Designing a nanobody against the GGDEF domain of DosC

The target is the GGDEF domain of Escherichia coli DosC, a diguanylate cyclase. The site is a stretch of strand bearing aromatic side chains, together with neighbouring loops and helices.

Target sequence: TPLSVLIIDVDKFKEINDTWGHNTGDEILRKVSQAFYDNVRSSDYVFRYGGDEFIIVLTEASENETLRTAERIRSRVEKTKLKAANGEDIALSLSIGAAMFNGHPDYERLIQIADEALYIAKRRGRNRVELWKA

Starting nanobody: EVQLVESGGGLVQPGGSLTLSCAASGSTISTYNMAWYRQAPGKKRELVAGIIVIGITLYMDSVKGRFTISRDNAKNSVYLQMNSLRAEDTAVYYCAANKKNYLGPDVDADYWGQGTLVTVSS

Folding the sequences together gives this model.
């Protein structure tokens, strides 16, 4: 049964909090979470740990479905308009690392691969999806 | 519905180990995503570890490699093995059960235990 993991960071979240305050950061996390819930099925899992890190598990998803879902989420967040208290626009984006499960129940390795893909997404300029193939 | 009772907390020295247990009653937890949360005085509650129905485990960065979550569906229980304990691990630890397929520090789970105190002190 195909399964994939997305590990997602909100780009530059600490900088946004430092610049605009925690209320703005909380609003960002609400909007980002809603984008996740709107783009996954009830059989999929969404986890948030830490301040700005998320893990999504897509059950019964092919590689193409995984990339389309990840890109749909990334694009929705990129297009989200958020105003700071002073009226300035705050740009939002996500970096996403994705990994496909290869049939063996070694979920720790799957998460490690997705995390490495996330690291690559950040090094390649953020605001992008990187999928690691086994 | 589901009642969750935590145990295994106590006083331990830095570098020590504790095993927390969460015994569930009322309904089987085999179809619930389970998690351990903690809250230190004056601090926000944080998600420490989770184990979802299909067996994937998730940990906050500061506990990776030191803590292990597990479940035993036959005993209707969830455990948190805590090794290499540090002063910053001092908190009340809560077991939580959530039927919804999401967990997070701000997520209100369906059921919560009463908590067990862990104190790491020299």
């Amino acid at each position: 049964t195909p399964l994939s993991v997305l590990i997602i960071d909100v780009d530059k979240f600490k900088e946004i909090n430092d610049t605009w305050g925690h209320n703005t950061g909380d609003e960002i996390l609400r909007k980002v979470s809603q984008a996740f819930y709107d783009n996954v099925r009830s059989s999929d899992y969404v986890f948030r740990y830490g301040g700005d890190e998320f893990i999504i598990v897509l059950t019964e998803a092919s590689e193409n479905e995984t990339l389309r879902t990840a890109e749909r989420i990334r694009s929705r967040v990129e297009k989200t308009k958020l105003k700071a208290a002073n009226g300035e626009d705050i740009a939002l984006s996500l970096s996403i690392g994705a990994a496909m499960f290869n049939g063996h129940p070694d979920y720790e390795r799957l998460i490690q691969i997705a995390d490495e893909a996330l690291y690559i997404a950040k090094r390649r300029g953020r605001n992008r999806v990187e999928l690691w193939k086994a | 519905e589901v009642q969750l009772v935590e145990s295994g907390g106590g006083l331990v020295q830095p570098g020590g180990s504790l095993t927390l247990s969460c015994a569930a009653s009322g309904s089987t937890i085999s179809t619930y995503n389970m998690a351990w949360y903690r809250q230190a005085p004056g601090k926000k509650r944080e998600l420490v570890a989770g184990i979802i129905v299909i067996g994937i485990t998730l940990y906050m960065d500061s506990v990776k490699g030191r803590f292990t979550i597990s479940r035993d569906n036959a005993k209707n229980s969830v455990y948190l093995q805590m090794n290499s304990l540090r002063a910053e691990d001092t908190a009340v630890y809560y077991c939580a059960a959530n039927k919804k397929n999401y967990l997070g520090p701000d997520v209100d789970a369906d059921y919560w235990g009463q908590g067990t105190l862990v104190t790491v002190s020299s």

Residues are numbered sequentially along each chain, not by an antibody scheme. All structures and effects described here are computed predictions, not measurements. Each step mutates the reference, meaning the best nanobody so far, and is compared with it.

1. I52V/I54N/Y102T is predicted to diminish binding. Binder position 52 loses the target's Tyr45 and position 102 loses its Val46, although the new Asn54 gains a backbone hydrogen bond to target Tyr107. Lost packing may outweigh that gain, but no single mutation can be blamed.

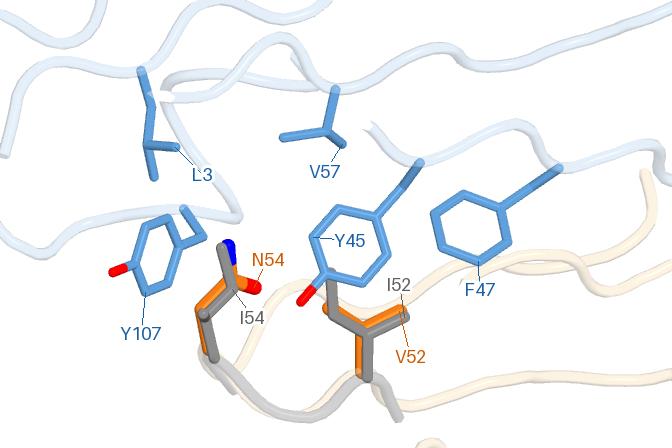
I54N and I52V near target Tyr45, Phe47 and Tyr107, with old side chains gray, new ones orange and target residues blue. The close-ups each come from a single predicted structure, whose polar contacts are dashed; the discussion ignores those that don't recur across predictions.

2. With I52V alone, predicted binding is slightly stronger, and this design becomes the reference. Valine in this CDR2 position keeps both target partners, Tyr45 and Phe47, so a smaller hydrophobic side chain seems sufficient. The contacts do not explain the gain.

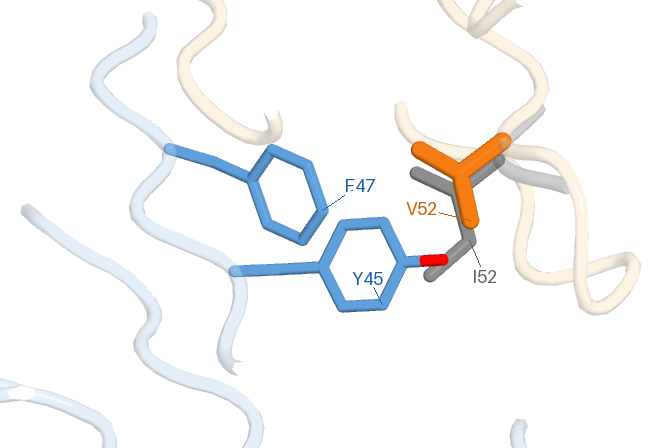
I52V beside target Tyr45 and Phe47.

3. I56L/L58F leaves predicted binding about the same and is not kept. In CDR2, Leu56 trades target Val57 for Ile111, while Phe58 reaches target Tyr49 as well as Phe47. The mutations may be neutral or may offset each other.

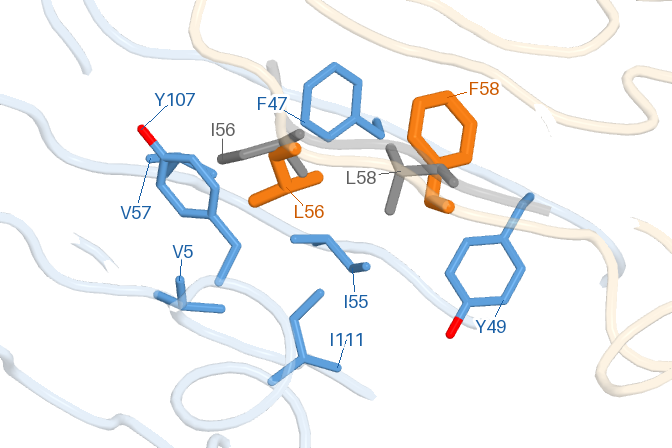
I56L and L58F among target Phe47, Tyr49, Val57, Tyr107 and Ile111.

4. N33Q/L58W/Y59V is predicted to boost binding and becomes the reference. The binder's Trp58 lies against target Phe47 and Tyr49 and hydrogen-bonds to the Arg48 backbone, which a leucine side chain cannot do. Gln33 in CDR1 rests on target Tyr45, while binder position 59 still only grazes target Tyr49. Tryptophan is a plausible contributor, though this step does not isolate it.

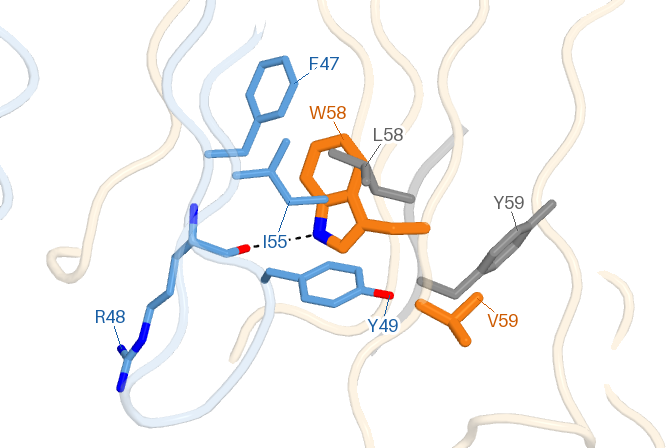
L58W and Y59V near target Phe47, Arg48 and Tyr49.

5. Predicted binding is slightly weaker with I56L. Leucine keeps target Tyr107 and adds Phe47 and Ile111, but gives up Val57. Since the two side chains are isomers, isoleucine's branching probably fits a little better.

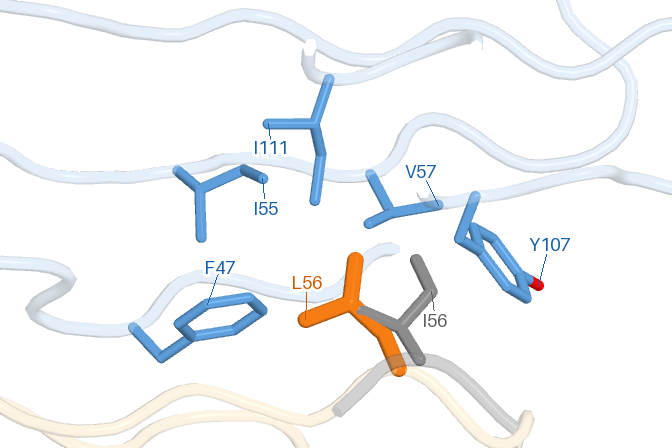
I56L among target Phe47, Val57, Tyr107 and Ile111.

6. I56W/D106Y is predicted to diminish binding greatly. No reliable complex emerges, so the new contacts are unknown. Tryptophan may crowd the space beside target Val57 and Tyr107, and tyrosine cannot make the salt bridge between binder Asp106 and target Arg30.

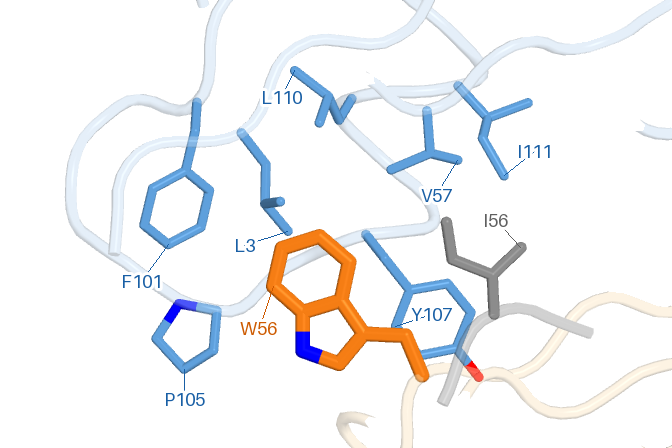
I56W with target Leu3, Val57, Tyr107 and Ile111.

7. For I56L/W58L/Y102S, predicted binding is weaker. Leu56 loses target Val57, Leu58 lacks the hydrogen bond to target Arg48, and Ser102 keeps target Tyr37 but not Ser33 or Val46. Any of these losses could contribute.

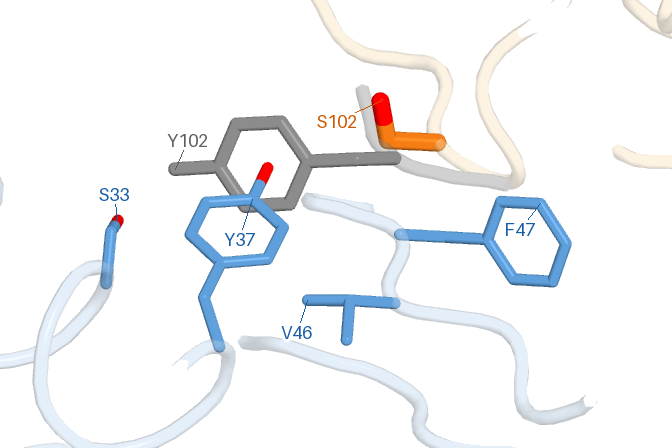
Y102S near target Ser33, Tyr37 and Val46.

8. L103W makes predicted binding much weaker. This CDR3 residue retains its backbone hydrogen bonds to target Val46 and Arg48 and still meets Phe47. However, binder Val52 loses that phenylalanine and binder Trp58 loses its hydrogen bond, suggesting that the larger ring disturbs its neighbours.

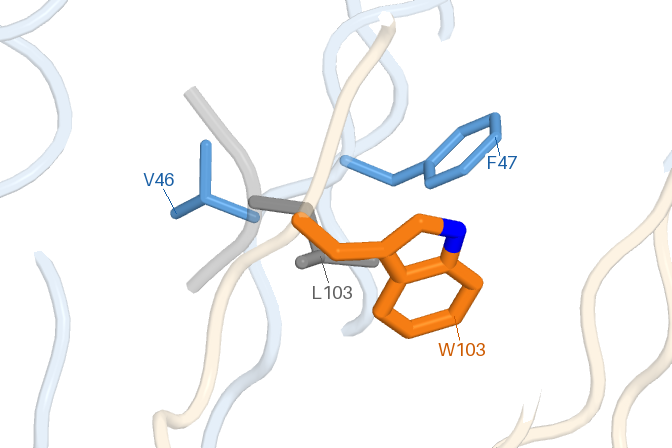
L103W beside target Val46 and Phe47.

9. I54Y is predicted to diminish binding sharply. Ile54 in CDR2 sits against target Tyr45 and Tyr107, whereas tyrosine meets Leu3 instead. The nanobody shifts and its Trp58 loses its hydrogen bond, as though the ring cannot fit where isoleucine does.

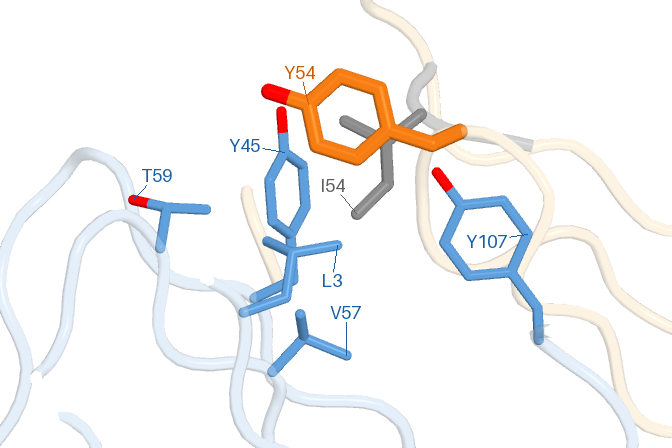
I54Y among target Leu3, Tyr45 and Tyr107.

10. Q33N/W58L/Y102T gives weaker predicted binding. Asn33 scarcely reaches target Tyr45, Leu58 cannot bond to the target's Arg48 backbone, and Thr102 loses target Ser33 and Val46. New hydrogen bonds elsewhere, to target Tyr49 and Tyr107, apparently do not compensate.

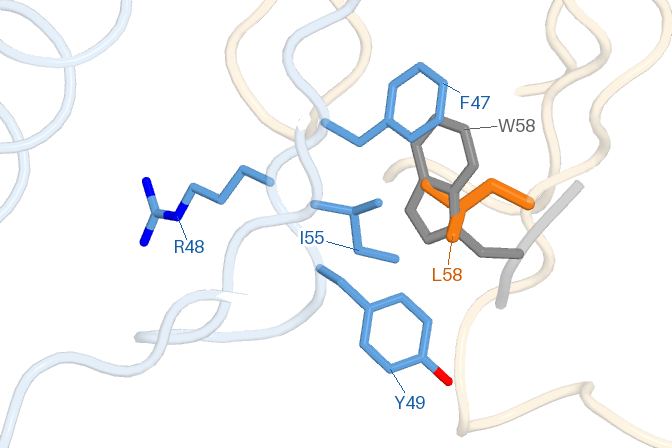
W58L near target Phe47, Arg48 and Tyr49.

11. With V52T/W58I, predicted binding is far weaker. Threonine brings a hydroxyl to a hydrophobic contact and loses target Phe47. Ile58 adds target Ile55 but forfeits the backbone hydrogen bond, and the nanobody changes position. Either mutation may be responsible.

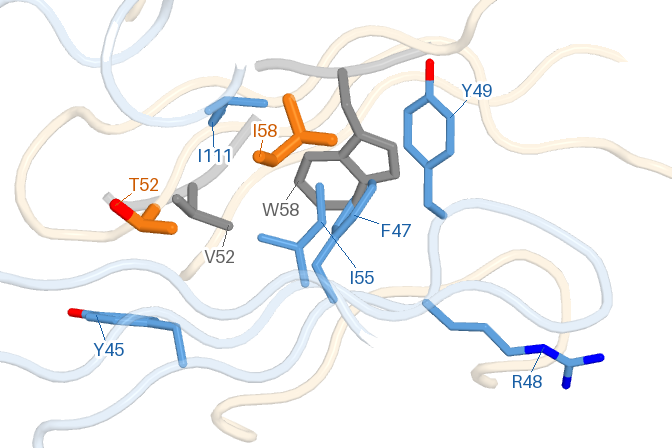
W58I and V52T with target Tyr45, Phe47, Arg48 and Tyr49.

12. Y102G is predicted to diminish binding greatly. The binder's Tyr102, in CDR3, hydrogen-bonds to target Ser33 and lies against Tyr37 and Val46. With glycine, the nanobody cannot be placed with confidence. The missing side chain probably removes an anchor, and added loop flexibility may compound the loss.

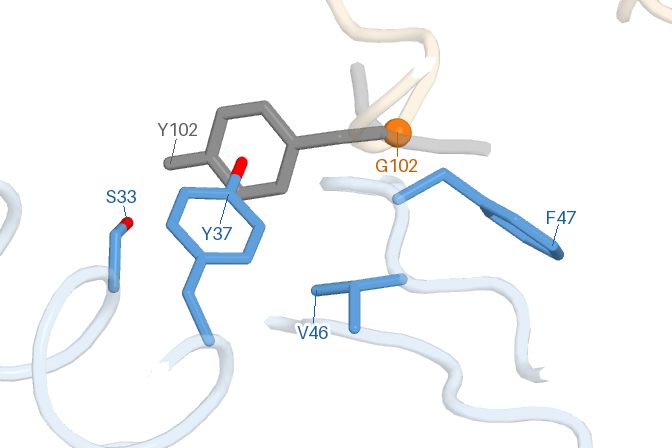
Y102G beside target Ser33, Tyr37 and Val46.

13. Predicted binding is stronger with Q33N/T57K, which becomes the reference. Binder position 33 returns to asparagine and largely withdraws from target Tyr45, while position 57 makes no persistent contact before or after. The contacts do not account for the improvement.

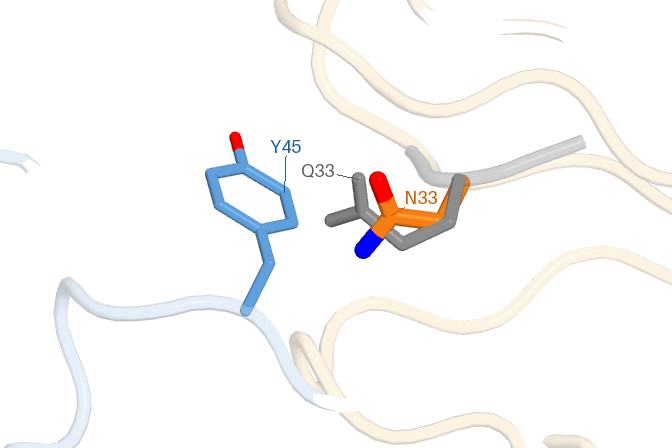
Q33N beside target Tyr45.

14. V52M/I54W makes predicted binding far weaker, and the modelled complex is unreliable. Both mutations enlarge compact side chains that together cover target Tyr45, Phe47 and Tyr107, so crowding is a reasonable guess.

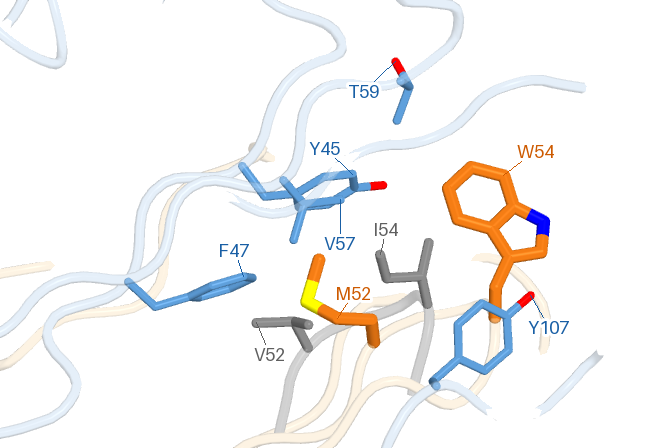
I54W and V52M near target Tyr45, Phe47 and Tyr107.

15. V52I/I54N is predicted to diminish binding markedly. Ile52 adds target Val57, but Asn54 loses target Tyr107. Isoleucine and valine at position 52 differ only slightly in step 2, so suspicion falls on the polar asparagine.

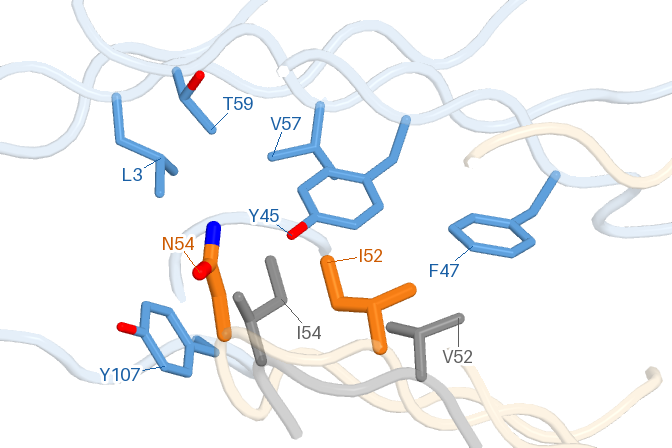
I54N and V52I among target Tyr45, Phe47, Val57 and Tyr107.

16. For W58L/Y102S, predicted binding is much weaker. Leu58 retains only target Phe47, while Ser102 loses the bond to target Ser33 and merely brushes Tyr37 and Val46. The smaller side chains seem unable to cover the same surface.

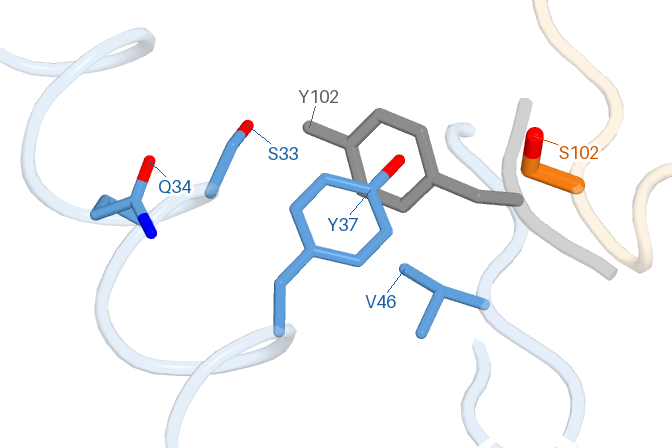
Y102S with target Ser33, Gln34, Tyr37 and Val46.

17. W58L alone is predicted to diminish binding. Leucine loses the packing against target Tyr49 and the bond to Arg48, and new hydrogen bonds from nearby binder residues do not appear to replace them. This supports tryptophan here, and the larger decline in step 16 implies a separate cost for Y102S.

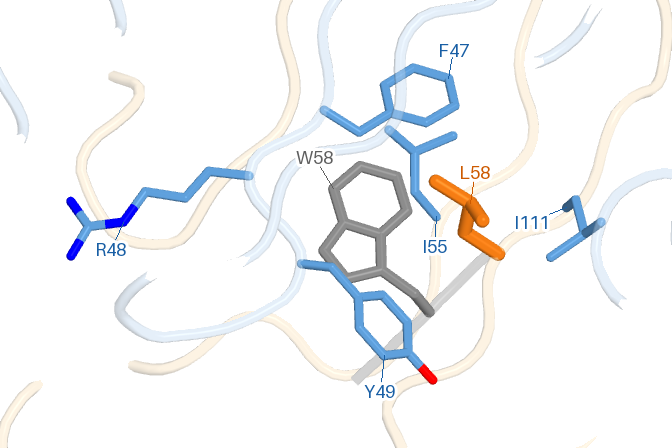
W58L beside target Phe47, Arg48 and Tyr49.

18. With I54N alone, predicted binding is far weaker. Asparagine only skims target Tyr45 and Tyr107, and binder Asn101 loses its hydrogen bond to the target's Ser42 backbone. Together with step 9, this suggests that position 54 needs both hydrophobicity and a compact shape.

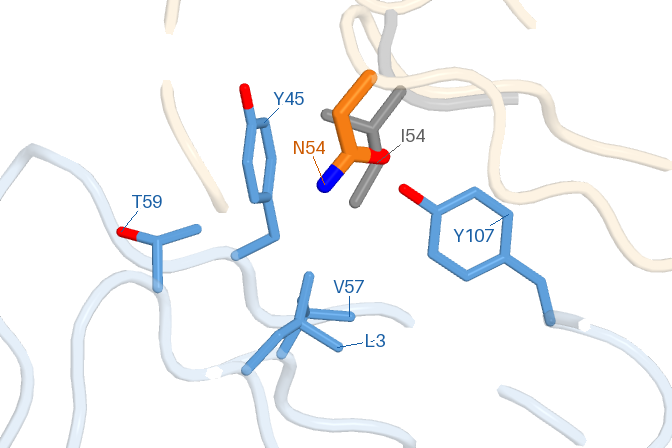
I54N among target Leu3, Tyr45, Val57 and Tyr107.

19. I56M is predicted to diminish binding greatly. Methionine keeps target Phe47 and Tyr107 and adds Val57 and Ile111, yet binder Tyr102 loses target Ser33 and binder Leu103 loses target Phe47. Like charges also approach each other across the interface. The longer side chain may gain local contact at the expense of the overall fit.

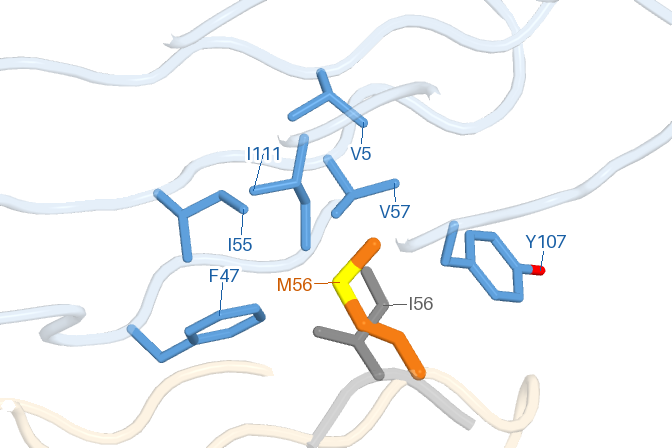
I56M with target Phe47, Val57, Tyr107 and Ile111.

The best design is the reference from step 13, which carries I52V/T57K/L58W/Y59V. Its predicted binding is far stronger than that of the starting nanobody, and its interface is modelled with confidence.

Final nanobody: EVQLVESGGGLVQPGGSLTLSCAASGSTISTYNMAWYRQAPGKKRELVAGIVVIGIKWVMDSVKGRFTISRDNAKNSVYLQMNSLRAEDTAVYYCAANKKNYLGPDVDADYWGQGTLVTVSS

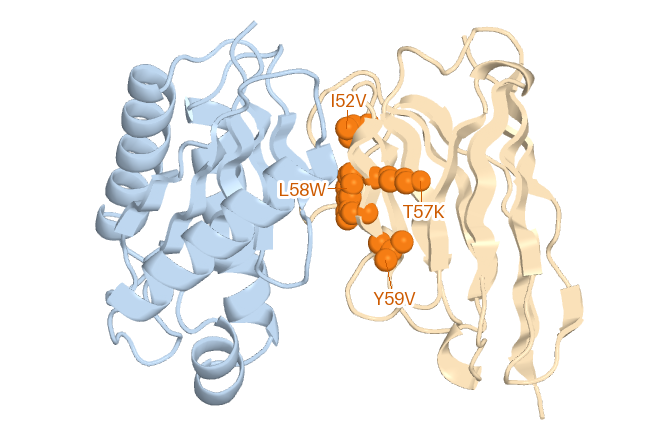
The final complex, with the target pale blue, the binder pale orange and side chains that differ from the start as orange spheres.

The predictions favor a binder that covers the target's Tyr45, Phe47 and Tyr107 with compact, branched hydrophobic side chains, here Val52, Ile54 and Ile56 of CDR2. Binder position 58 suits tryptophan, which combines broad packing with a hydrogen bond to the target's Arg48 backbone. The binder's Lys57 and Val59 accompany improvements, but their individual value is unknown.

In CDR3, the favored design pairs the backbones of Asn101 and Leu103 with the target strand at Val46 and Arg48. Binder Tyr102 supplies a ring and a hydroxyl for the target's Tyr37 and Ser33. Binder Pro105 rests on the same helix, and binder Asp106 forms a salt bridge with target Arg30.

The predictions argue against a polar or aromatic replacement at binder position 54, methionine at 56, tryptophan at 103, and smaller side chains at 58 or 102. Above all, they favor keeping both loops seated together over adding contacts at any one position.